# Shaping a minibinder against cytidine deaminase

A phenylalanine on a loop of cytidine deaminase stood out at this site, ringed by side chains of a 92-residue minibinder. Beside it, the binder's first strand paired with a target strand, with target helices flanking the pair. All structures and effects on binding described here were computed, not measured.

Target sequence: MAQQPRSRALEPEHVQQLLLRSREAKKSAYCPYSRFPVGAALLTGDGRIFSGCNIENACYPLGVCAERTAIQKAISEGYQEFRAIAIASDLEDDFISPCGACRQVMREVSSSGFFLDVN

Starting binder: GPEDKPYIYPNLKGIAQLGDIVAMPLRHDGKYSLAVYKEDPSDPHGRAKRSKAYYIPIDDIEDVEITKDGIIIVIAKDGIYRIKISDLDFDR

Predicted starting complex, target first:
Amino acid sequence: MAQQPRSRALEPEHVQQLLLRSREAKKSAYCPYSRFPVGAALLTGDGRIFSGCNIENACYPLGVCAERTAIQKAISEGYQEFRAIAIASDLEDDFISPCGACRQVMREVSSSGFFLDVN
Amino acid sequence: GPEDKPYIYPNLKGIAQLGDIVAMPLRHDGKYSLAVYKEDPSDPHGRAKRSKAYYIPIDDIEDVEITKDGIIIVIAKDGIYRIKISDLDFDR
Repeated sequence: MAQQPRSRALEPEHVQQLLLRSREAKKSAYCPYSRFPVGAALLTGDGRIFSGCNIENACYPLGVCAERTAIQKAISEGYQEFRAIAIASDLEDDFISPCGACRQVMREVSSSGFFLDVN
Repeated sequence: GPEDKPYIYPNLKGIAQLGDIVAMPLRHDGKYSLAVYKEDPSDPHGRAKRSKAYYIPIDDIEDVEITKDGIIIVIAKDGIYRIKISDLDFDR
């Protein structure tokens, strides 16, 4: 029997892991220029979690946001399906929005032009 | 609680943008919503200088699009929502 289509709600265990792993990843941030550490935790389609932190550079275009660090790790290990990403920062009362580059990467990996291989 | 402080983007496919206006699904503190905000294009990180966001409570968002005439269309499990960008005050 096919199961009912799942809503976009996440399983509680995955939410807990996303929250925990994003906070833990923040601790590794390299952000001497902004002093604004960010952690991210990315949930793959099959339930694996990859974490990342921001890694700044004095040459700004060389810096990598936490979101992209996590996505790049997952893709480089062969994961191409992503469900959710959690973002942790030191902001207490405000949503920390993804930058434009991160939004483009997230849209790219979510709408992949995956082709069925018809041998 | 403090363990709920991170924000979750529960649907990476549902990020939509028209000009500086961004609409995206969000989960925070156990609540699902659509976040709508105006980004500041002069902020290279895009994180600190955005407008105050609107948080519109909508569960189970499947897709978000913004039409050329400034209508945010949200496809959710319980129906379709339409929000006119012109009705929002990003300078408030």

Every change was made in the binder, and each variant was built on and compared with the best design so far.

## The loops around the paired strand

E3R+L12N changed the loops on either side of the first strand. The backbone of E3 had hydrogen-bonded to target R23, while L12 had rested against target A84, I85 and M106. The pair was predicted to diminish binding and was dropped. The binder shifted, leaving R3 grazing target E92 and N12 against target R107. Removing leucine from a hydrophobic patch was a plausible cause, though the two changes were not separated.

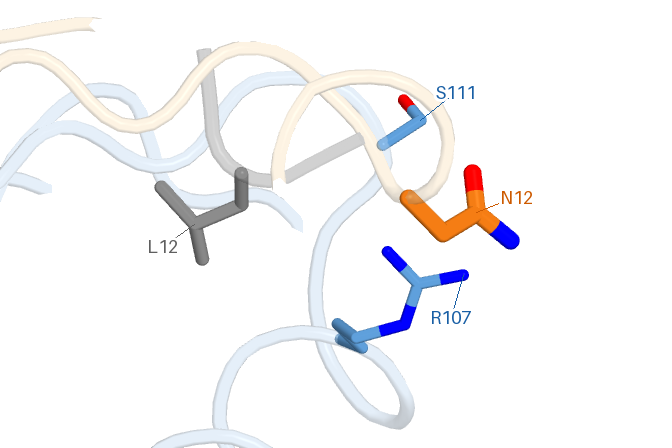
L12N near target R107 and S111, with the old binder laid onto the new pose, the old side chain gray, the new one orange and target residues blue. Only one of the repeated predictions is pictured each time, with dashes for its possible hydrogen bonds; the discussion ignores those that don't recur across predictions.

D4P+R27Y replaced a loop aspartate that only brushed target L19 and R23, and a third-strand arginine lying against target V15. The result was a predicted gain, and both changes were kept. P4 settled against target D90, L91 and E92, while Y27 stayed on V15. Binder R50 gained a hydrogen bond to target S97, although E3 and Y7 lost theirs to target R23 and F95. Proline's new packing seemed the likelier contributor, but Y27 may also have helped.

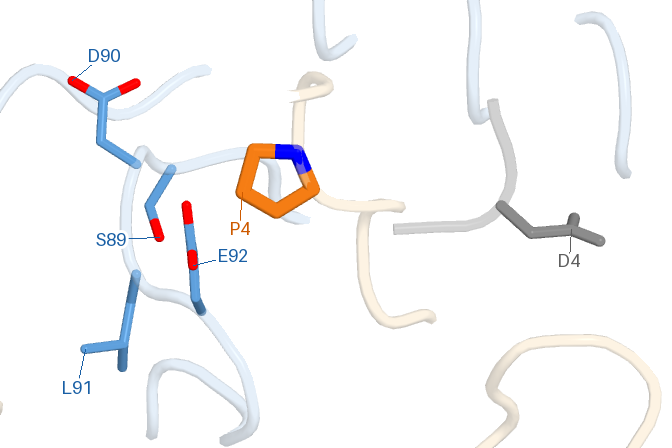
D4P beside target S89, D90, L91 and E92, with the old binder laid onto the new pose.

## Facing the target's loops

P10R+R47H altered two loop residues. P10 had lightly touched target L10, R83 and A84. R47 had formed a salt bridge with target E67, leaned on I96 and hydrogen-bonded to the S97 backbone. The variant was computed to be unfavorable. R10 reached the backbone of target R8, but H47 merely lay against target F36 and I96, and binder Y32 lost its bond to the L10 backbone. The lost polar contacts probably outweighed the new one.

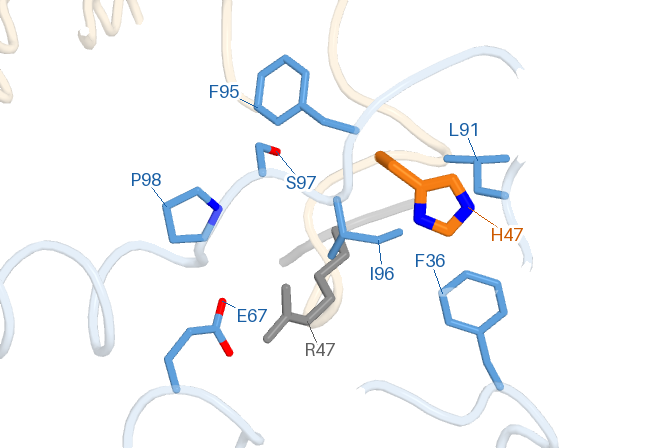
R47H among target F36, E67, I96 and S97.

Y32W, on the fourth strand, replaced the tyrosine that hydrogen-bonded to the backbone of target L10. By the model, this variant was less likely to bind. Tryptophan lay against target R8 and L10 without making that bond, suggesting that a well-placed hydroxyl was worth more here than a larger ring.

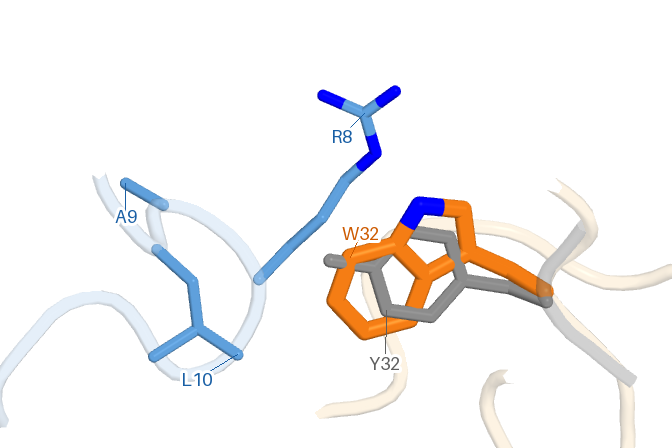
Y32W beside target R8, A9 and L10.

P4I exchanged the proline resting on target D90, L91 and E92 for a branched hydrophobic residue. A predicted loss followed, so proline stayed. I4 touched the same residues and added a backbone hydrogen bond to target R23, while binder R50 lost its bond to target S97. Since the local packing survived, proline's value may have come from restricting the loop's backbone.

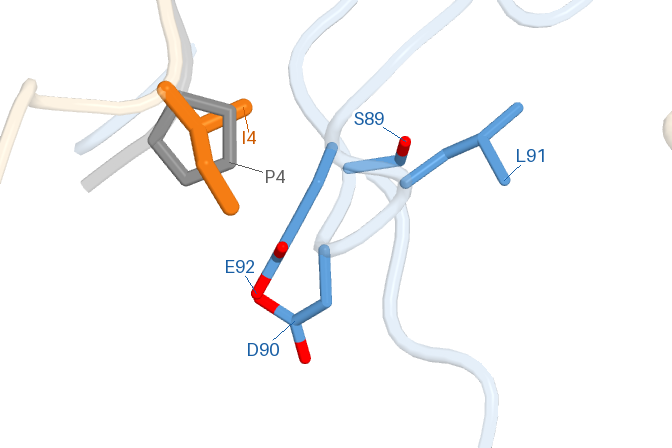
P4I next to target S89, D90, L91 and E92.

Y32M+A53I again replaced the tyrosine bonded to target L10, and enlarged a loop alanine that scarcely reached target F95. It was predicted to diminish binding sharply. M32 made no lasting contact. I53 did pack against F95, but binder R50 lost both its own packing there and its bond to target S97. Isoleucine may have crowded R50, compounding the loss of the tyrosine.

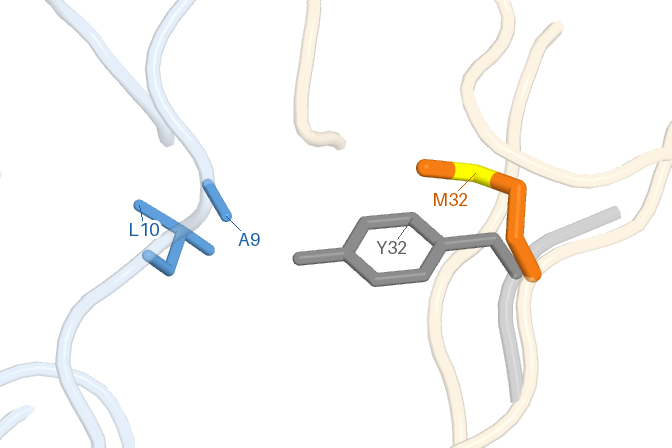
Y32M with target A9 and L10.

Y32H+R50F combined another substitute for that tyrosine with a loop change. R50 had made a salt bridge with target D94, packed against F95, and hydrogen-bonded to S97 and the F95 backbone. The combination was computed to be unfavorable. H32 had no stable partner. F50 lay along target F95, I96 and S97 and made backbone hydrogen bonds, but could not supply a salt bridge, and binder Y37 came off F95. Every replacement of Y32 had given up the L10 bond, which likely explained part of each loss.

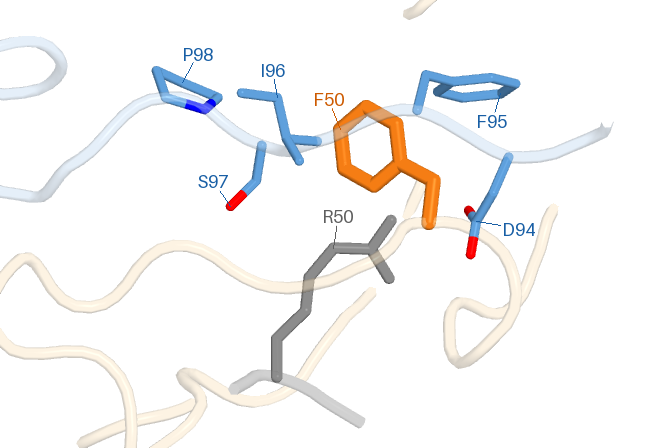
R50F along target D94 through P98, with the old binder laid onto the new pose.

## Along the paired strand

K5E+A48V reversed the charge of a loop lysine that hardly touched target R23, and enlarged a loop alanine with no consistent target contact. It was predicted to boost binding, and both changes were carried forward. E5 packed against target L19, while V48 still had no regular partner. Binder K49 took over the salt bridge to target D94 from R50, and Y37 and the K13 backbone gained hydrogen bonds to target S97 and R107, respectively. Removing a positive charge near R23 may have helped, as may the rearranged loop, but neither change was tested alone.

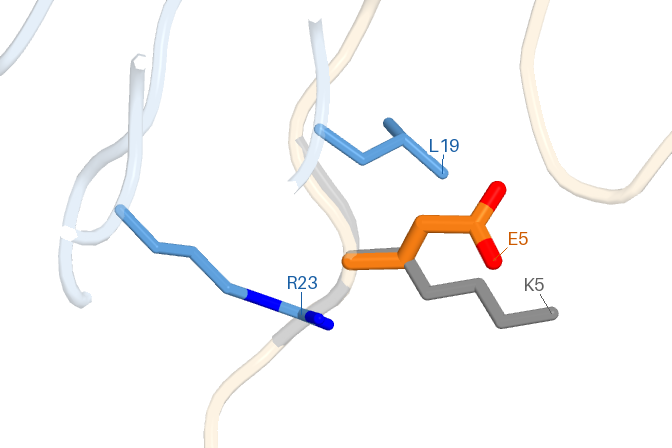
K5E near target L19 and R23.

Y9I fell within the paired strand itself. Besides its backbone pairing with target I85, Y9 had packed against I85, I87 and P98 and hydrogen-bonded to the I96 backbone. The change was computed to be favorable and was kept. I9 retained the pairing and the packing on I85 and P98, and binder L12 gained a backbone pairing with target R83, though some hydrogen bonds to target R107 and S7 disappeared. Beta-branched residues suit strands, so isoleucine may have let the two backbones fit together better despite its shorter reach.

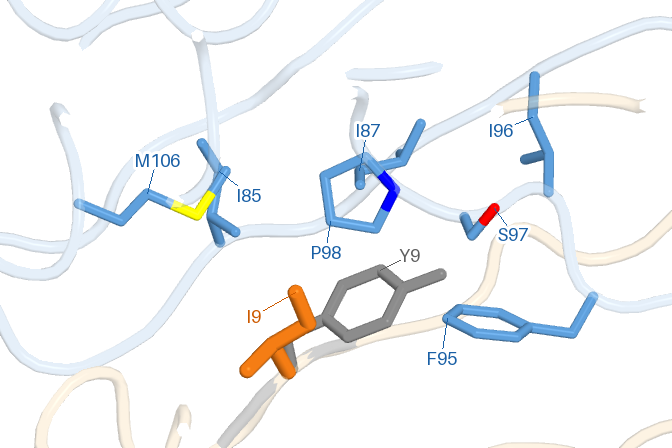
Y9I among target I85, I87, I96, P98 and M106.

L12Q put an amide in the loop just past that strand. The leucine had packed against target A84 and I85, with its backbone bonded to R83 and S110. The predicted loss was large. Q12 touched target F82 and M106 and hydrogen-bonded to the A84 backbone, but the leucine's contacts were gone. This single change, consistent with the earlier variant containing L12N, suggested that the patch needed a nonpolar side chain.

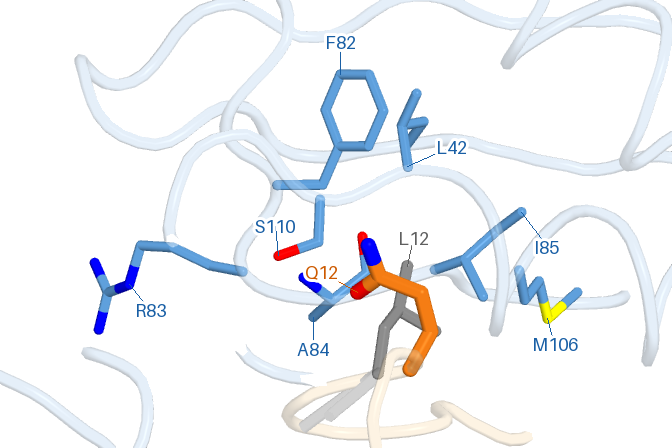
L12Q surrounded by target F82, R83, A84, I85, M106 and S110.

## The phenylalanine and the flanking helices

Y55F removed the hydroxyl from a fifth-strand tyrosine that sat against target F95. The model rated it more likely to bind, and it became the best design so far. F55 kept the ring contact. Elsewhere, binder N11, L12 and H45 picked up target S7, F82 and F36, respectively, while I15 loosened from target M106 and R107, and Y7 from D94. A purely nonpolar ring may have suited F95 better, although the local contacts did not explain the gain.

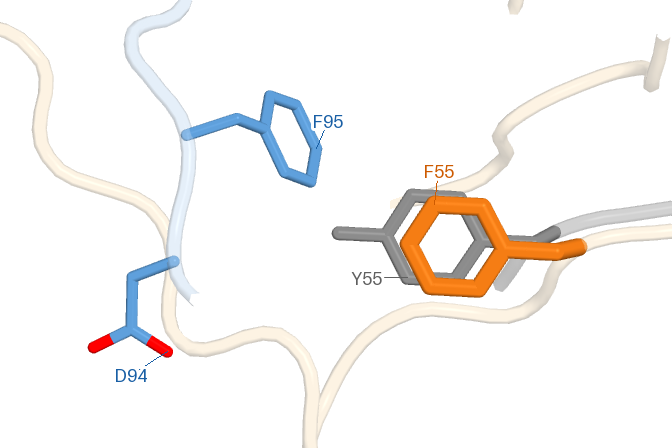
Y55F beside target D94 and F95.

P10V+I15L changed a loop proline that by then rested on target L10, and a loop isoleucine that only skimmed target R103 and M106. It was predicted to diminish binding. L15 packed against R103 and made a backbone bond to target R107, but V10 kept only faint contacts. The backbone pairing with target R83 moved from binder L12 to N11, and L12 left target F82. Proline may have been holding this loop in register, though neither variant that replaced it did so in isolation.

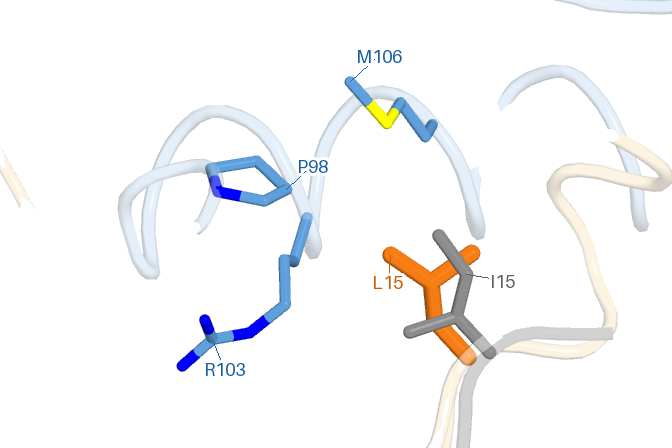
I15L near target P98, R103 and M106.

P6W+R47Y introduced aromatic residues into two loops. P6, just before the first strand, had nestled against target L19, R23 and A88, and R47 at this stage lay on target F36 and L91. The variant was computed to be strongly unfavorable. W6 kept L19 and A88, and Y47 touched target L91 and D94. Binder E5 formed new backbone bonds with target S89 and L91, but P4 lost its hold on D90, L91 and E92. That rearrangement of the binder's N-terminal loop probably contributed.

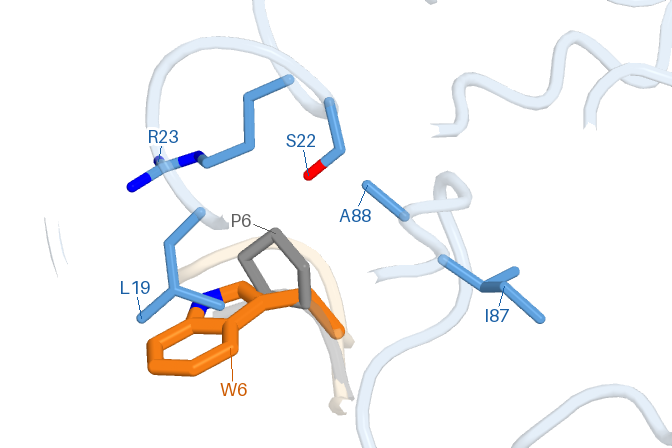
P6W among target L19, S22, R23, I87 and A88.

P6L changed only the proline lying against target L19, R23 and A88. By the model, it was far less likely to bind. Leucine touched the same residues, yet E5 again paired with target L91 and P4 again came away from D90, L91 and E92. The shared pattern suggested that P6 set a backbone shape that positioned its neighbors, something hydrophobic bulk could not replace.

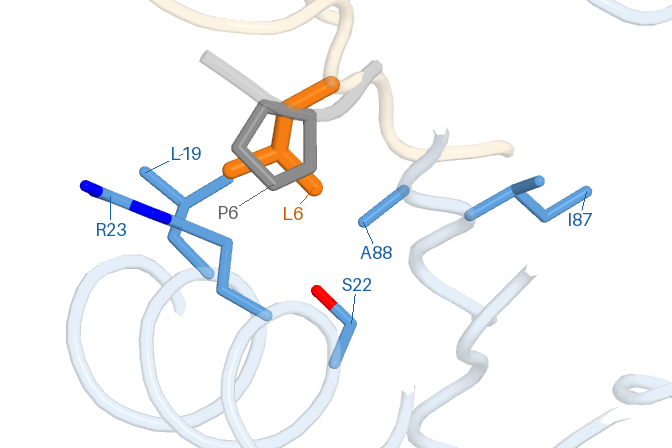
L6 and the proline it replaced in P6L, near target L19, R23 and A88.

## The polar rim

I61K placed a charge at a loop position that had just grazed target S7. This brought a predicted loss, and isoleucine stayed. K61 only brushed target R6 and S7, and binder N11 lost its hydrogen bond to S7. Repulsion from R6 was possible, but such sparse contacts left the cause unclear.

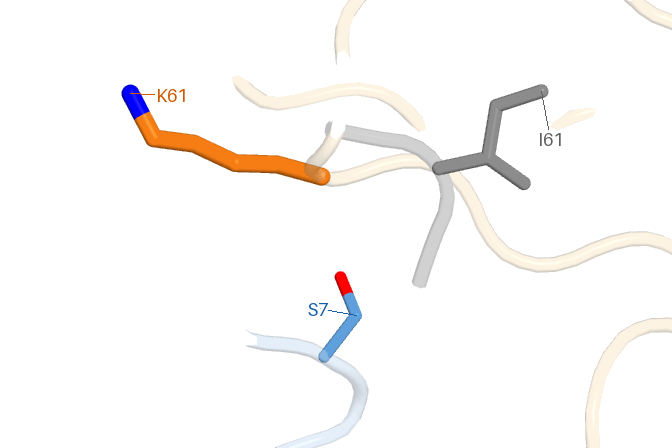
I61K beside target S7.

Y37F took the hydroxyl from a fourth-strand tyrosine that packed against target F95 and S97 and hydrogen-bonded to S97. Predicted binding was about the same, so tyrosine was retained. F37 preserved the packing without the bond, which suggested that the ring did most of the work. The bond from binder N11 to target S7 vanished here too, so its loss alone was unlikely to explain the I61K result.

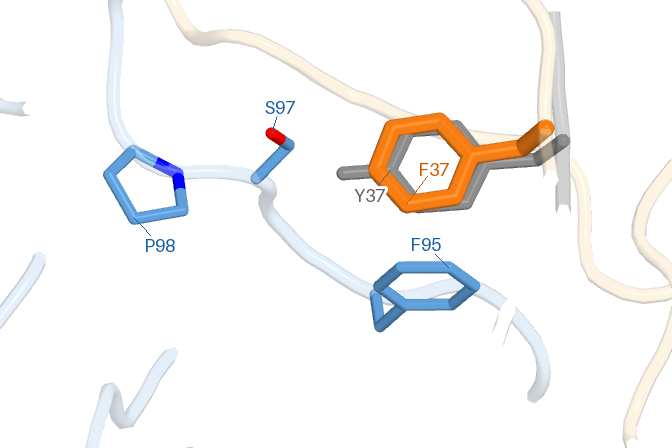
Y37F next to target F95, S97 and P98.

## The whole interface

The best design overall carried D4P+K5E+Y9I+R27Y+A48V+Y55F. It showed a large predicted gain over the start, with a confidently modelled interface.

Final binder: GPEPEPYIIPNLKGIAQLGDIVAMPLYHDGKYSLAVYKEDPSDPHGRVKRSKAYFIPIDDIEDVEITKDGIIIVIAKDGIYRIKISDLDFDR

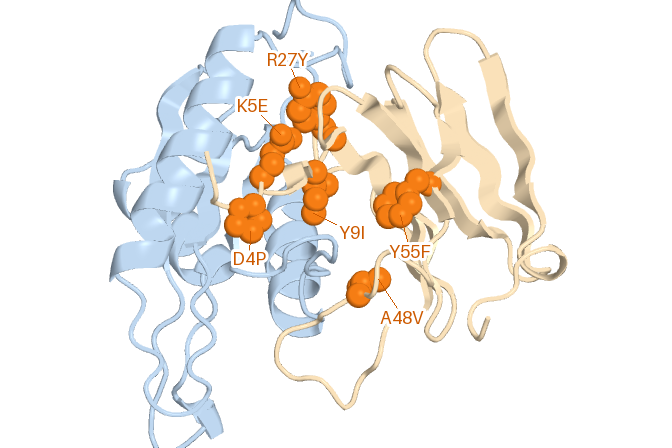
The final complex, with the target pale blue, the binder pale orange and side chains that differ from the start as orange spheres.

The predictions favored a binder strand paired with target I85 and I87, with binder I8 against the helix bearing target L18 and L19, and isoleucine over tyrosine at position 9. Ahead of that strand they favored prolines at binder positions 4 and 6, facing target D90 to E92 and the L19, R23 and A88 patch, respectively. After it they favored leucine at 12, against target F82, I85 and M106.

Around target F95, the preferred design offered aromatic rings at binder 37 and 55, neither needing a hydroxyl, together with M24, V48 and a small A53. At position 32, by contrast, the predictions favored tyrosine and its bond to the target L10 backbone. Binder Q17 and E39 supplied polar partners for target R103, though they were never varied, and E5, Y27 and V48 were supported only as parts of paired changes.

The predictions argued most clearly against a polar amide at 12 and against replacing P6, and also against replacing P4 or Y32 or putting lysine at 61. Changes to P10, R47, R50 and A53 appeared only in unfavorable pairs, so the case against them was less certain.